# Substitution analysis of a nanobody modelled against a Lingula BIR protein

The target was baculoviral IAP repeat-containing protein 7-B-like from Lingula unguis.

Target sequence: MRVEDFAVDALFAGPAYPQFTDICNRRATFGTWPLFLPELPDKLQAAGFFYTGFCDYVTCFYCGGQLRNWEDEGGSLTNVAWLEHARWVPRCPFLIAEKGQQFIDMVQSIYPPK

Starting nanobody (both chains are numbered sequentially, not by an antibody scheme): QVQLVESGGGLVQAGGSLRLSCAASGSIGIVDYMGWYRQAPGKERELVAAILLNGFANYADSVKGRFTISRDNAKNTVYLQMNSLKPEDTAVYYCNFKVPVGDGKYLRQEDYWGKGTPVTVSS

Predicted starting complex, target first:
């Protein structure tokens, strides 16, 4: 059953929020974004996130994973939104397709989830 | 233990209107997604409309301009105003709430579903 632990993928084949597959639809949700970090909403949208309206919580349209407590630390390593996506939800199919496993493995090695 | 309770369904003539409501039966966390889904006999469940905590709403193409979703955050209640009803809107309507759960940077979403309220639109 472990290799056949496909239940998660089989139960949720495809995006959890198909209506947010289009990045323009994700962008539309950021009108009330509360943090004064002017580059962050664009990074979040590109990394698959949309804004639900509570605090700084964002949700990935594909995996449904939700992240919070955003700080843009200055992206010397990479886009912080992609970094946190890879750090906390390394098996997200959208993340894997867009960034590849090598990027995810690097993030997991340097910034393991705490 | 928390259950969602739909109300407002029933039998209505084509061209008529119904208003569905759905509320949690007990204490629930912050609900950042409220949705209405429907399932007609022999068909798959489909999204009808959804609304985020910030009020952003989206609709299935088949109901745009006829249905309006809204939410009352103080009561954790979602509504679906259904106007200009057609026989093809006949289905069991289900509400869905999603609640973020966790205490760290990553949160999972917990799904709550209602038992459904039948809507029949006669010609």
């Amino acid at each position: 059953m472990r290799v056949e632990d496909f239940a998660v993928d089989a139960l949720f084949a495809g995006p959890a929020y198909p209506q947010f597959t289009d990045i323009c639809n994700r962008r539309a949700t950021f009108g009330t974004w509360p943090l004064f970090l002017p580059e962050l909403p664009d990074k979040l949208q590109a990394a698959g996130f949309f804004y639900t309206g509570f605090c700084d919580y964002v949700t990935c349209f594909y995996c449904g994973g939700q992240l919070r407590n955003w700080e843009d630390e200055g992206g010397s390593l990479t886009n912080v939104a992609w970094l946190e996506h890879a750090r906390w939800v390394p098996r997200c199919p959208f993340l894997i397709a867009e960034k590849g496993q090598q990027f995810i493995d690097m993030v997991q090695s340097i910034y393991p989830p705490k | 233990q928390v259950q969602l309770v739909e109300s407002g369904g029933g039998l209505v003539q084509a061209g008529g209107s119904l208003r569905l409501s759905c509320a949690a039966s007990g204490s629930i966390g912050i609900v950042d997604y409220m949705g209405w889904y429907r399932q007609a006999p022999g068909k798959e469940r489909e999204l009808v409309a959804a609304i985020l905590l910030n009020g952003f709403a989206n609709y299935a193409d088949s109901v745009k301009g006829r249905f309006t979703i809204s939410r009352d955050n103080a009561k954790n209640t979602v509504y679906l105003q259904m106007n200009s009803l057609k026989p093809e809107d006949t289905a069991v309507y289900y509400c869905n709430f999603k609640v973020p759960v966790g205490d760290g940077k990553y949160l999972r979403q917990e799904d709550y579903w209602g038992k459904g309220t039948p809507v029949t639109v006669s010609s």

All structures and binding changes reported here are computational predictions, not experimental observations.

## 1. D32L

The D32L variant was predicted to perform better against the target than the starting design. In CDR1, D32 had hydrogen-bonded to target T52 and Q66 and rested against T52. Leucine gave up both bonds, kept the T52 contact and reached target F54. Binder N54 also exchanged a hydrogen bond to the target Y51 backbone for one to target T32. A nonpolar side chain may suit this partly aromatic surface better than a carboxylate, which is costly to strip of water. The variant became the baseline.

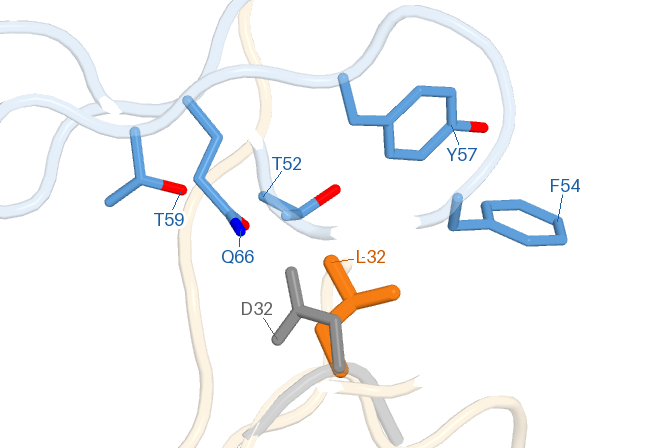
D32L is shown with target T52, F54, Y57 and Q66, with the old side chain in gray, the new one in orange and target residues in blue. Dashes in these pictures mark polar contacts in a single prediction; only those that persist from model to model count as bonds in the text.

## 2. P100N

For P100N, the predicted outcome was a loss of affinity relative to the baseline. The CDR3 proline had lain against target Y57. Asparagine left that ring, contacting target Q66 and hydrogen-bonding to the backbone of target G64, while binder K105 gained a salt bridge to target E84. These polar gains apparently did not offset the loss of proline's nonpolar contact or its restraint on the loop.

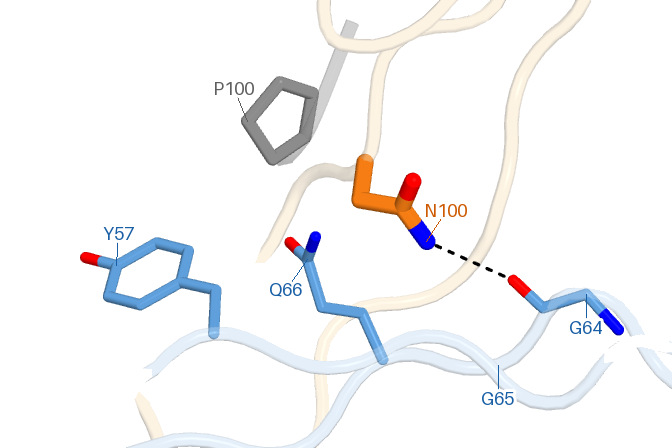
P100N is shown with target Y57, G64, G65 and Q66.

## 3. G104D

The computed affinity of G104D came out behind that of the baseline. This CDR3 position kept its backbone hydrogen bond to target R68, and the new side chain added a contact with target W88, so the contacts alone did not explain the decline. The loop may need glycine's conformational freedom, or a carboxylate may be poorly accommodated beside the indole.

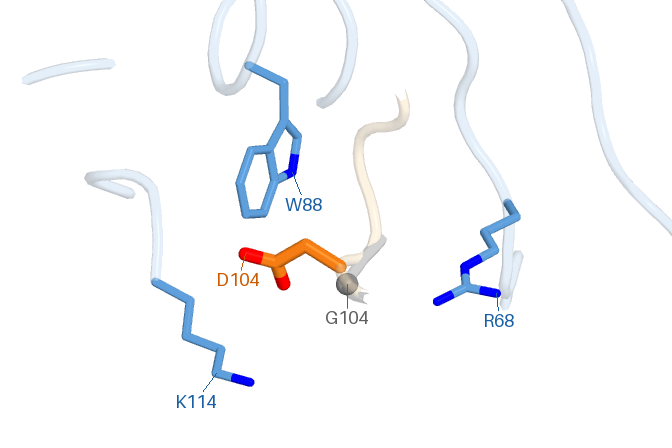
G104D is shown with target R68, W88 and K114.

## 4. Y106A

Y106A was modelled as binding the target more weakly than the baseline. In CDR3, Y106 had spanned target G65 and L67, on a strand, along with W88 and V89. Alanine reached only W88, and hydrogen bonds from binder Y33 to target Q19 and from binder N54 to target T32 also disappeared. Removing the ring probably left a hydrophobic patch largely uncovered.

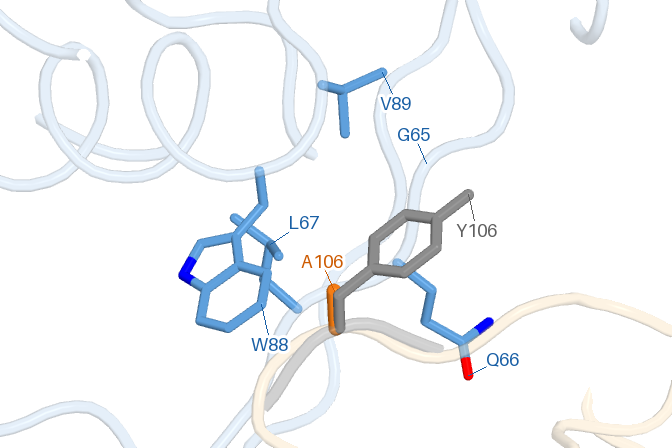
Y106A is shown with target G65, L67, W88 and V89.

## 5. P100S

P100S was predicted to impair binding. Serine formed a hydrogen bond to target Q66 but, like asparagine, lost the contact with target Y57. Both polar replacements thus fell short despite a new hydrogen bond, suggesting that the rigid, nonpolar proline ring mattered more.

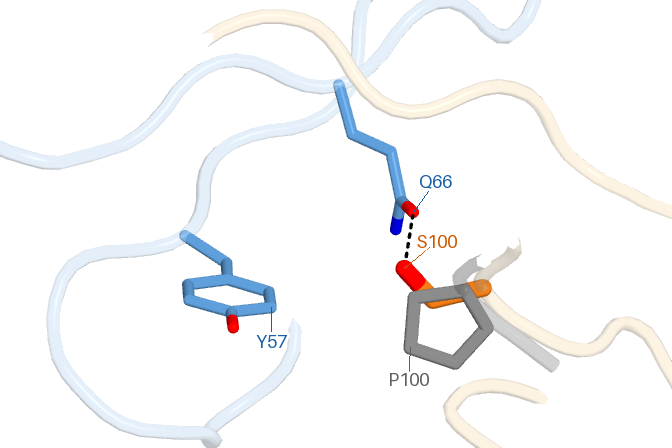
P100S is shown with target Y57 and Q66.

## 6. Y106S

In the model, the Y106S variant performed worse than the baseline. Serine retained the contact with target W88 but could not reach G65, L67 or V89, and binder N54 again lost its bond to target T32. As with alanine, the side chain was probably too small for the site, and its hydroxyl found no partner on the target.

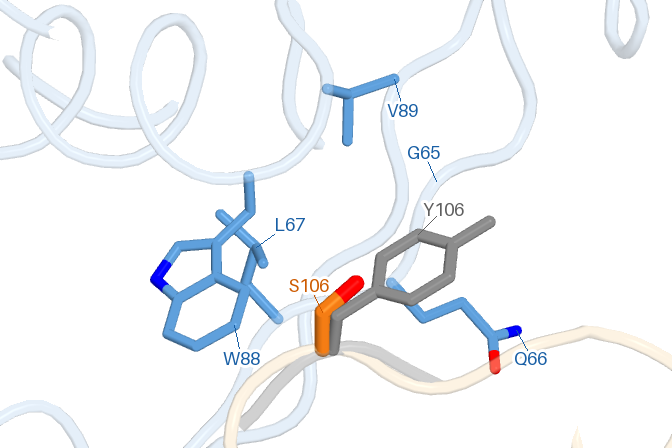
Y106S is shown with target G65, L67, W88 and V89.

## 7. L107K

For L107K, the prediction was a large loss of affinity. In CDR3, L107 had lain against target Y57 and R68 while pairing backbone to backbone with target Q66. Lysine kept only the backbone bond. Binder D103 and K105 also lost hydrogen bonds to target R68 and N69, although K105 gained a salt bridge to target E84. A positive charge beside R68 may have repelled it and disturbed the surrounding network.

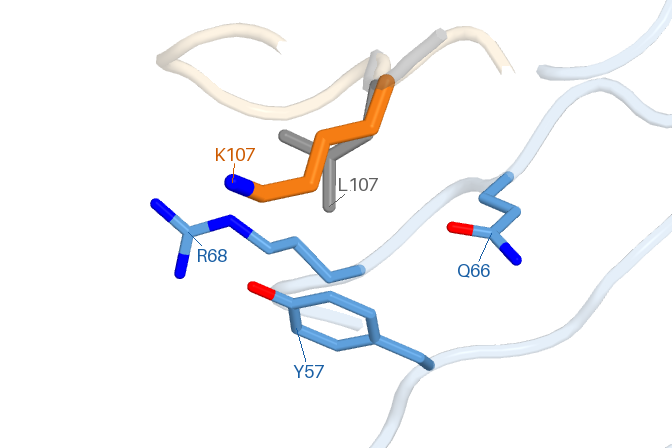
L107K is shown with target Y57, Q66 and R68.

## 8. K98R

Set against the baseline, K98R came out ahead in predicted affinity. Near the start of CDR3, lysine had rested on target Y17. Arginine preserved that contact and added a hydrogen bond to the backbone of target A16. Its flat guanidinium group can lie against an aromatic ring while donating hydrogen bonds, which plausibly suited this target loop. D32L/K98R became the baseline.

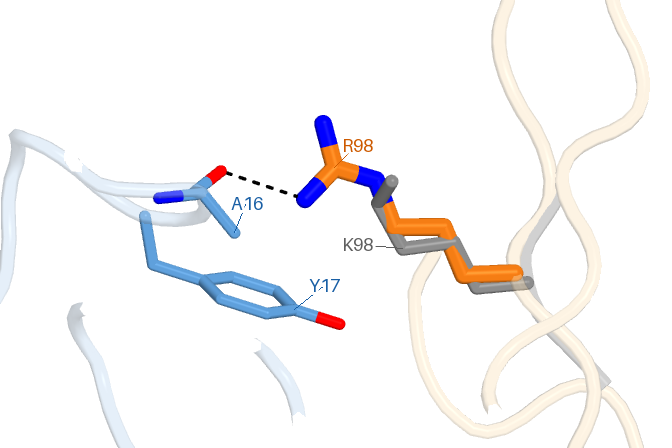
K98R is shown with target A16 and Y17.

## 9. D111S

D111S was modelled as binding about as well as the baseline. Neither aspartate nor serine at this CDR3 position made a lasting contact with the target, consistent with the charge being unimportant to the interface. Binder L52 lost its contact with target T29 at no evident cost. The substitution was not retained.

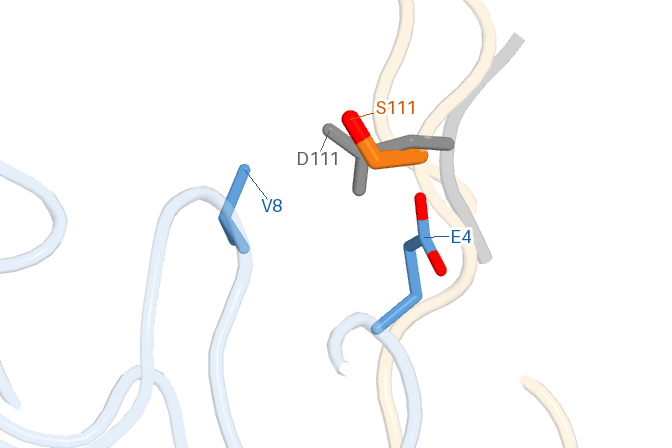
D111S is shown with target E4 and V8.

## 10. Y106R

Y106R was expected to weaken binding. Arginine kept the contacts with target L67, W88 and V89 and hydrogen-bonded to the W88 backbone, but it lost target G65. The bond from binder N54 to target T32 was again absent. Since even this long side chain failed to replace tyrosine, the patch appeared to favor a broad, uncharged ring over reach alone.

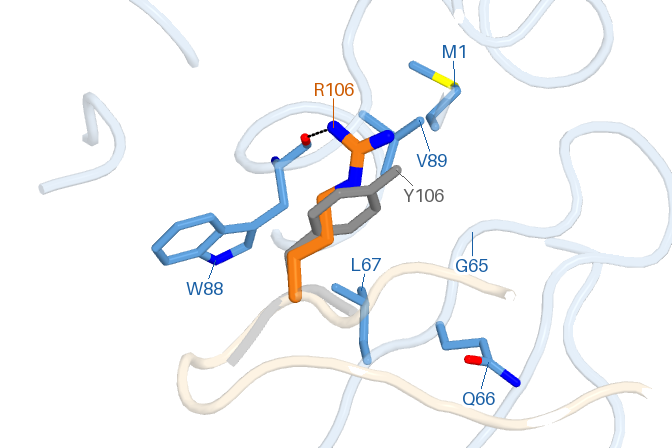
Y106R is shown with target G65, L67, W88 and V89.

## 11. L107I

Against the target, L107I was predicted to perform worse than the baseline. Isoleucine preserved all of leucine's contacts and engaged target Q66 further, as did the backbone of binder R108. The only interaction lost was the bond from binder N54 to target T32, so the local contacts did not account for the result. Branching close to the backbone may have fitted this position less comfortably.

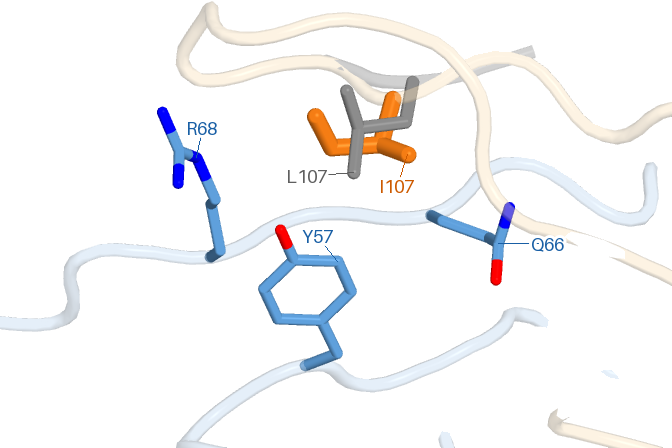
L107I is shown with target Y57, Q66 and R68.

## 12. Y33V

The computed outcome for Y33V was reduced affinity. In the baseline, this CDR1 tyrosine touched target Y17 and hydrogen-bonded to target Q19, whereas valine kept only the Y17 contact. Binder framework residue L47 also parted from Q19, and binder N54 switched from target T32 to the Y51 backbone. Valine probably lacked the length and the hydroxyl needed to engage both Y17 and Q19.

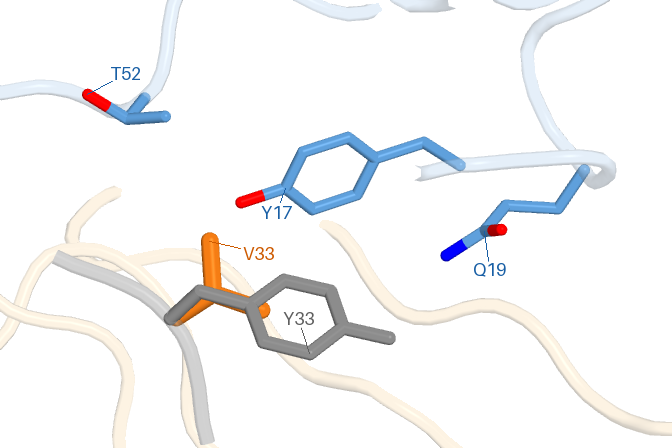
Y33V is shown with target Y17, Q19 and T52.

## 13. L53F

The predicted affinity of L53F exceeded that of the baseline. In CDR2, leucine had contacted only target F54. Phenylalanine lay against both target G53 and F54 and restored a backbone-to-backbone hydrogen bond with target T52 that had been present in the starting design. Binder L32 gained a contact with target Y57, while binder L52 lost one with T52. The flat ring probably fitted well over the exposed glycine and its aromatic neighbor. D32L/L53F/K98R became the baseline.

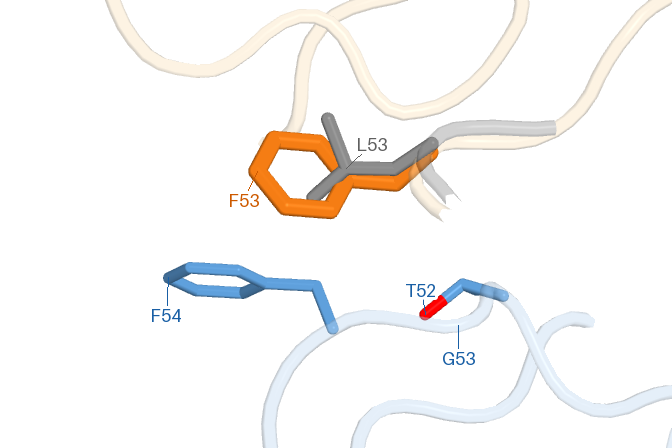
L53F is shown with target T52, G53 and F54.

## 14. L107Q

L107Q was modelled as binding about as strongly as the baseline and was not adopted. Glutamine lost target Y57 but kept the R68 contact and the backbone bond to Q66. Contact with Y57 therefore seemed dispensable at this position. Like leucine, glutamine is uncharged and unbranched at the β-carbon, which may explain why it was tolerated when lysine and isoleucine, on an earlier baseline, were not.

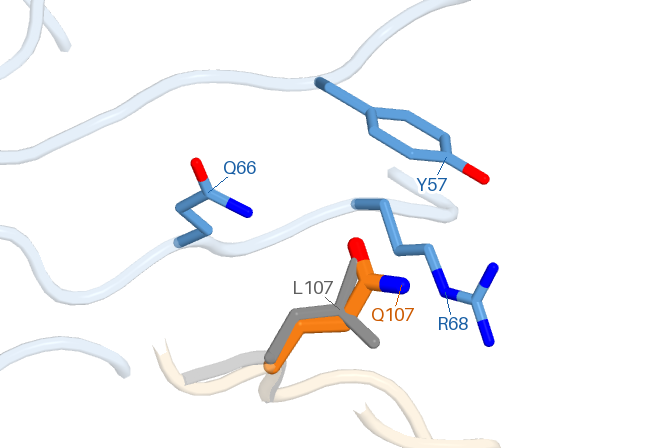
L107Q is shown with target Y57, Q66 and R68.

## 15. K105T

K105T was predicted to make no difference to binding. The CDR3 lysine had touched target E84 and W88, paired with the R68 backbone, and made further hydrogen bonds to the backbones of R68 and N69. Threonine kept only the backbone pairing and the W88 contact, suggesting that the amine contributed little overall. K105 was kept.

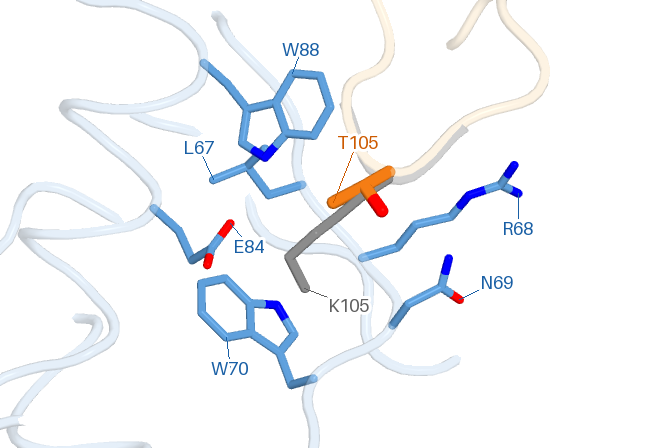
K105T is shown with target R68, N69, E84 and W88.

## 16. K105I

The K105I variant performed on par with the baseline in the model and was not carried forward. Isoleucine preserved the same interactions as threonine, with the target R68 backbone and W88. Charged, polar and nonpolar side chains were thus all accepted, implying that this position acted mainly through its backbone.

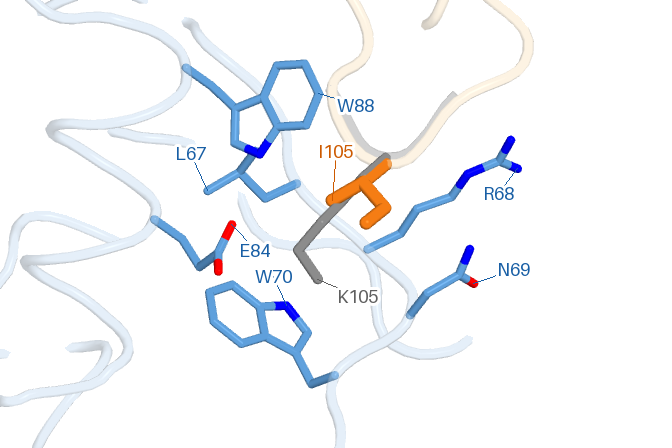
K105I is shown with target R68, N69, E84 and W88.

## 17. V99Y

For V99Y, the prediction was no change in affinity. The CDR3 valine had only grazed target Q66, and tyrosine made no persistent target contact, so the added ring probably lay outside the interface. Binder L32 lost its contact with target Y57 without apparent penalty. The baseline was unchanged.

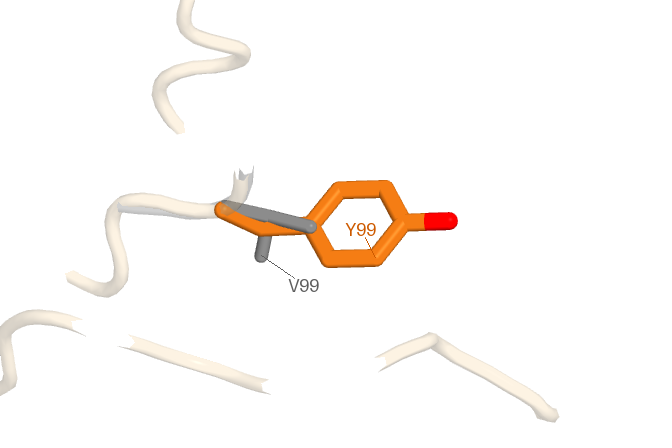
V99Y is shown alone, with no target residue near enough to be drawn.

## 18. F53Y

The computed affinity of F53Y came out even with the baseline. Tyrosine reproduced the contacts with target G53 and F54 and the backbone bond to T52, while its hydroxyl gained no target partner. The shared aromatic ring appeared to be the useful feature, and binder F53 was kept.

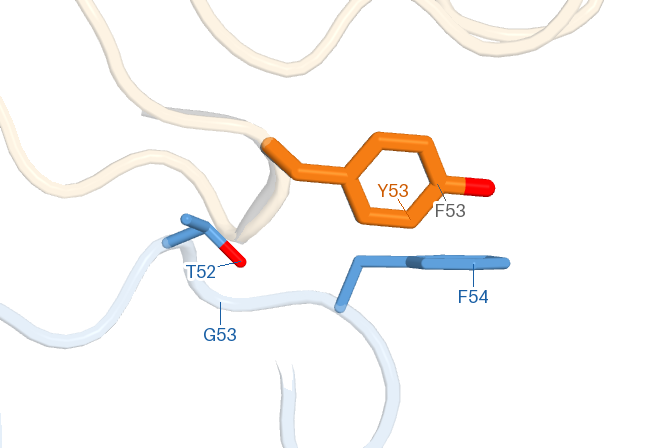
F53Y is shown with target T52, G53 and F54.

## 19. I30T

I30T was modelled as binding much like the baseline and was not retained. Isoleucine and threonine at this CDR1 position both touched target F54, although binder L32 again lost target Y57. The smaller β-branched side chain apparently sufficed for this contact.

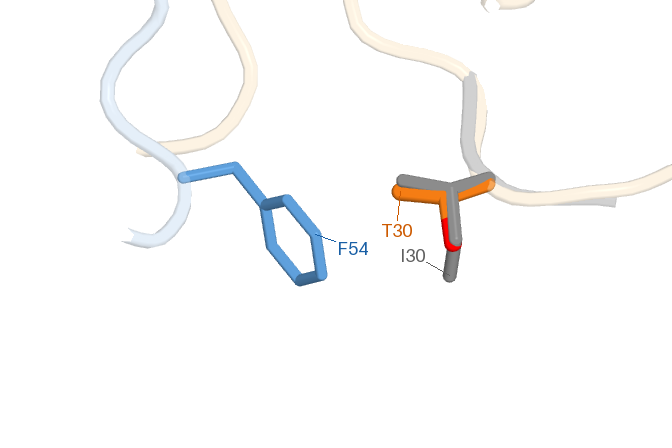
I30T is shown with target F54.

## Final design and interface preferences

The best design was D32L/L53F/K98R. It was predicted to bind far better than the starting nanobody, and its interface was modelled with confidence.

Final sequence: QVQLVESGGGLVQAGGSLRLSCAASGSIGIVLYMGWYRQAPGKERELVAAILFNGFANYADSVKGRFTISRDNAKNTVYLQMNSLKPEDTAVYYCNFRVPVGDGKYLRQEDYWGKGTPVTVSS

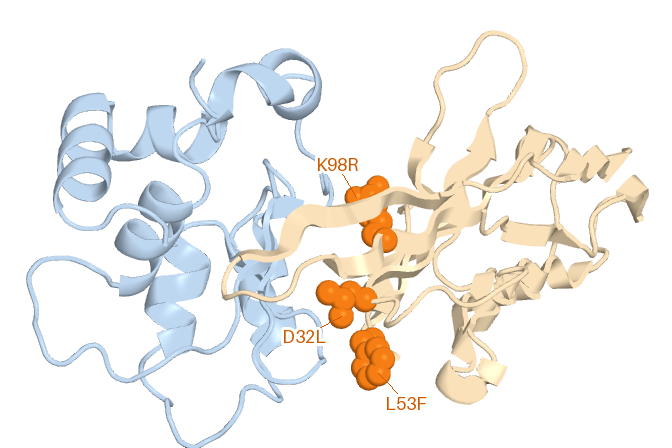
The final complex is shown with the target in pale blue, the binder in pale orange and the side chains that differ from the start as orange spheres.

The predictions favored nonpolar coverage of the target loop around T52, G53 and F54, with leucine at binder position 32 and phenylalanine or tyrosine at 53. Beside target A16, Y17 and Q19, they favored arginine at binder position 98 and tyrosine at 33, each combining contact with Y17 and a hydrogen bond. Binder L52, N54 and F56 also contacted the target but were not varied.

In the rest of CDR3, the predictions favored tyrosine at 106 over the target's L67/W88/V89 patch, proline at 100 and glycine at 104. Binder positions 105 and 107 paired with the backbones of target R68 and Q66, respectively. Position 105 accepted varied side chains, whereas 107 did best with leucine or glutamine. Binder positions 30, 99 and 111 tolerated the one substitution tried at each.

The modelled results argued most strongly against lysine at binder position 107, beside target R68. They also disfavored isoleucine there, small or charged residues at 106, polar replacements for P100, aspartate at 104 and valine at 33. New hydrogen bonds generally did not compensate in the model for lost hydrophobic packing.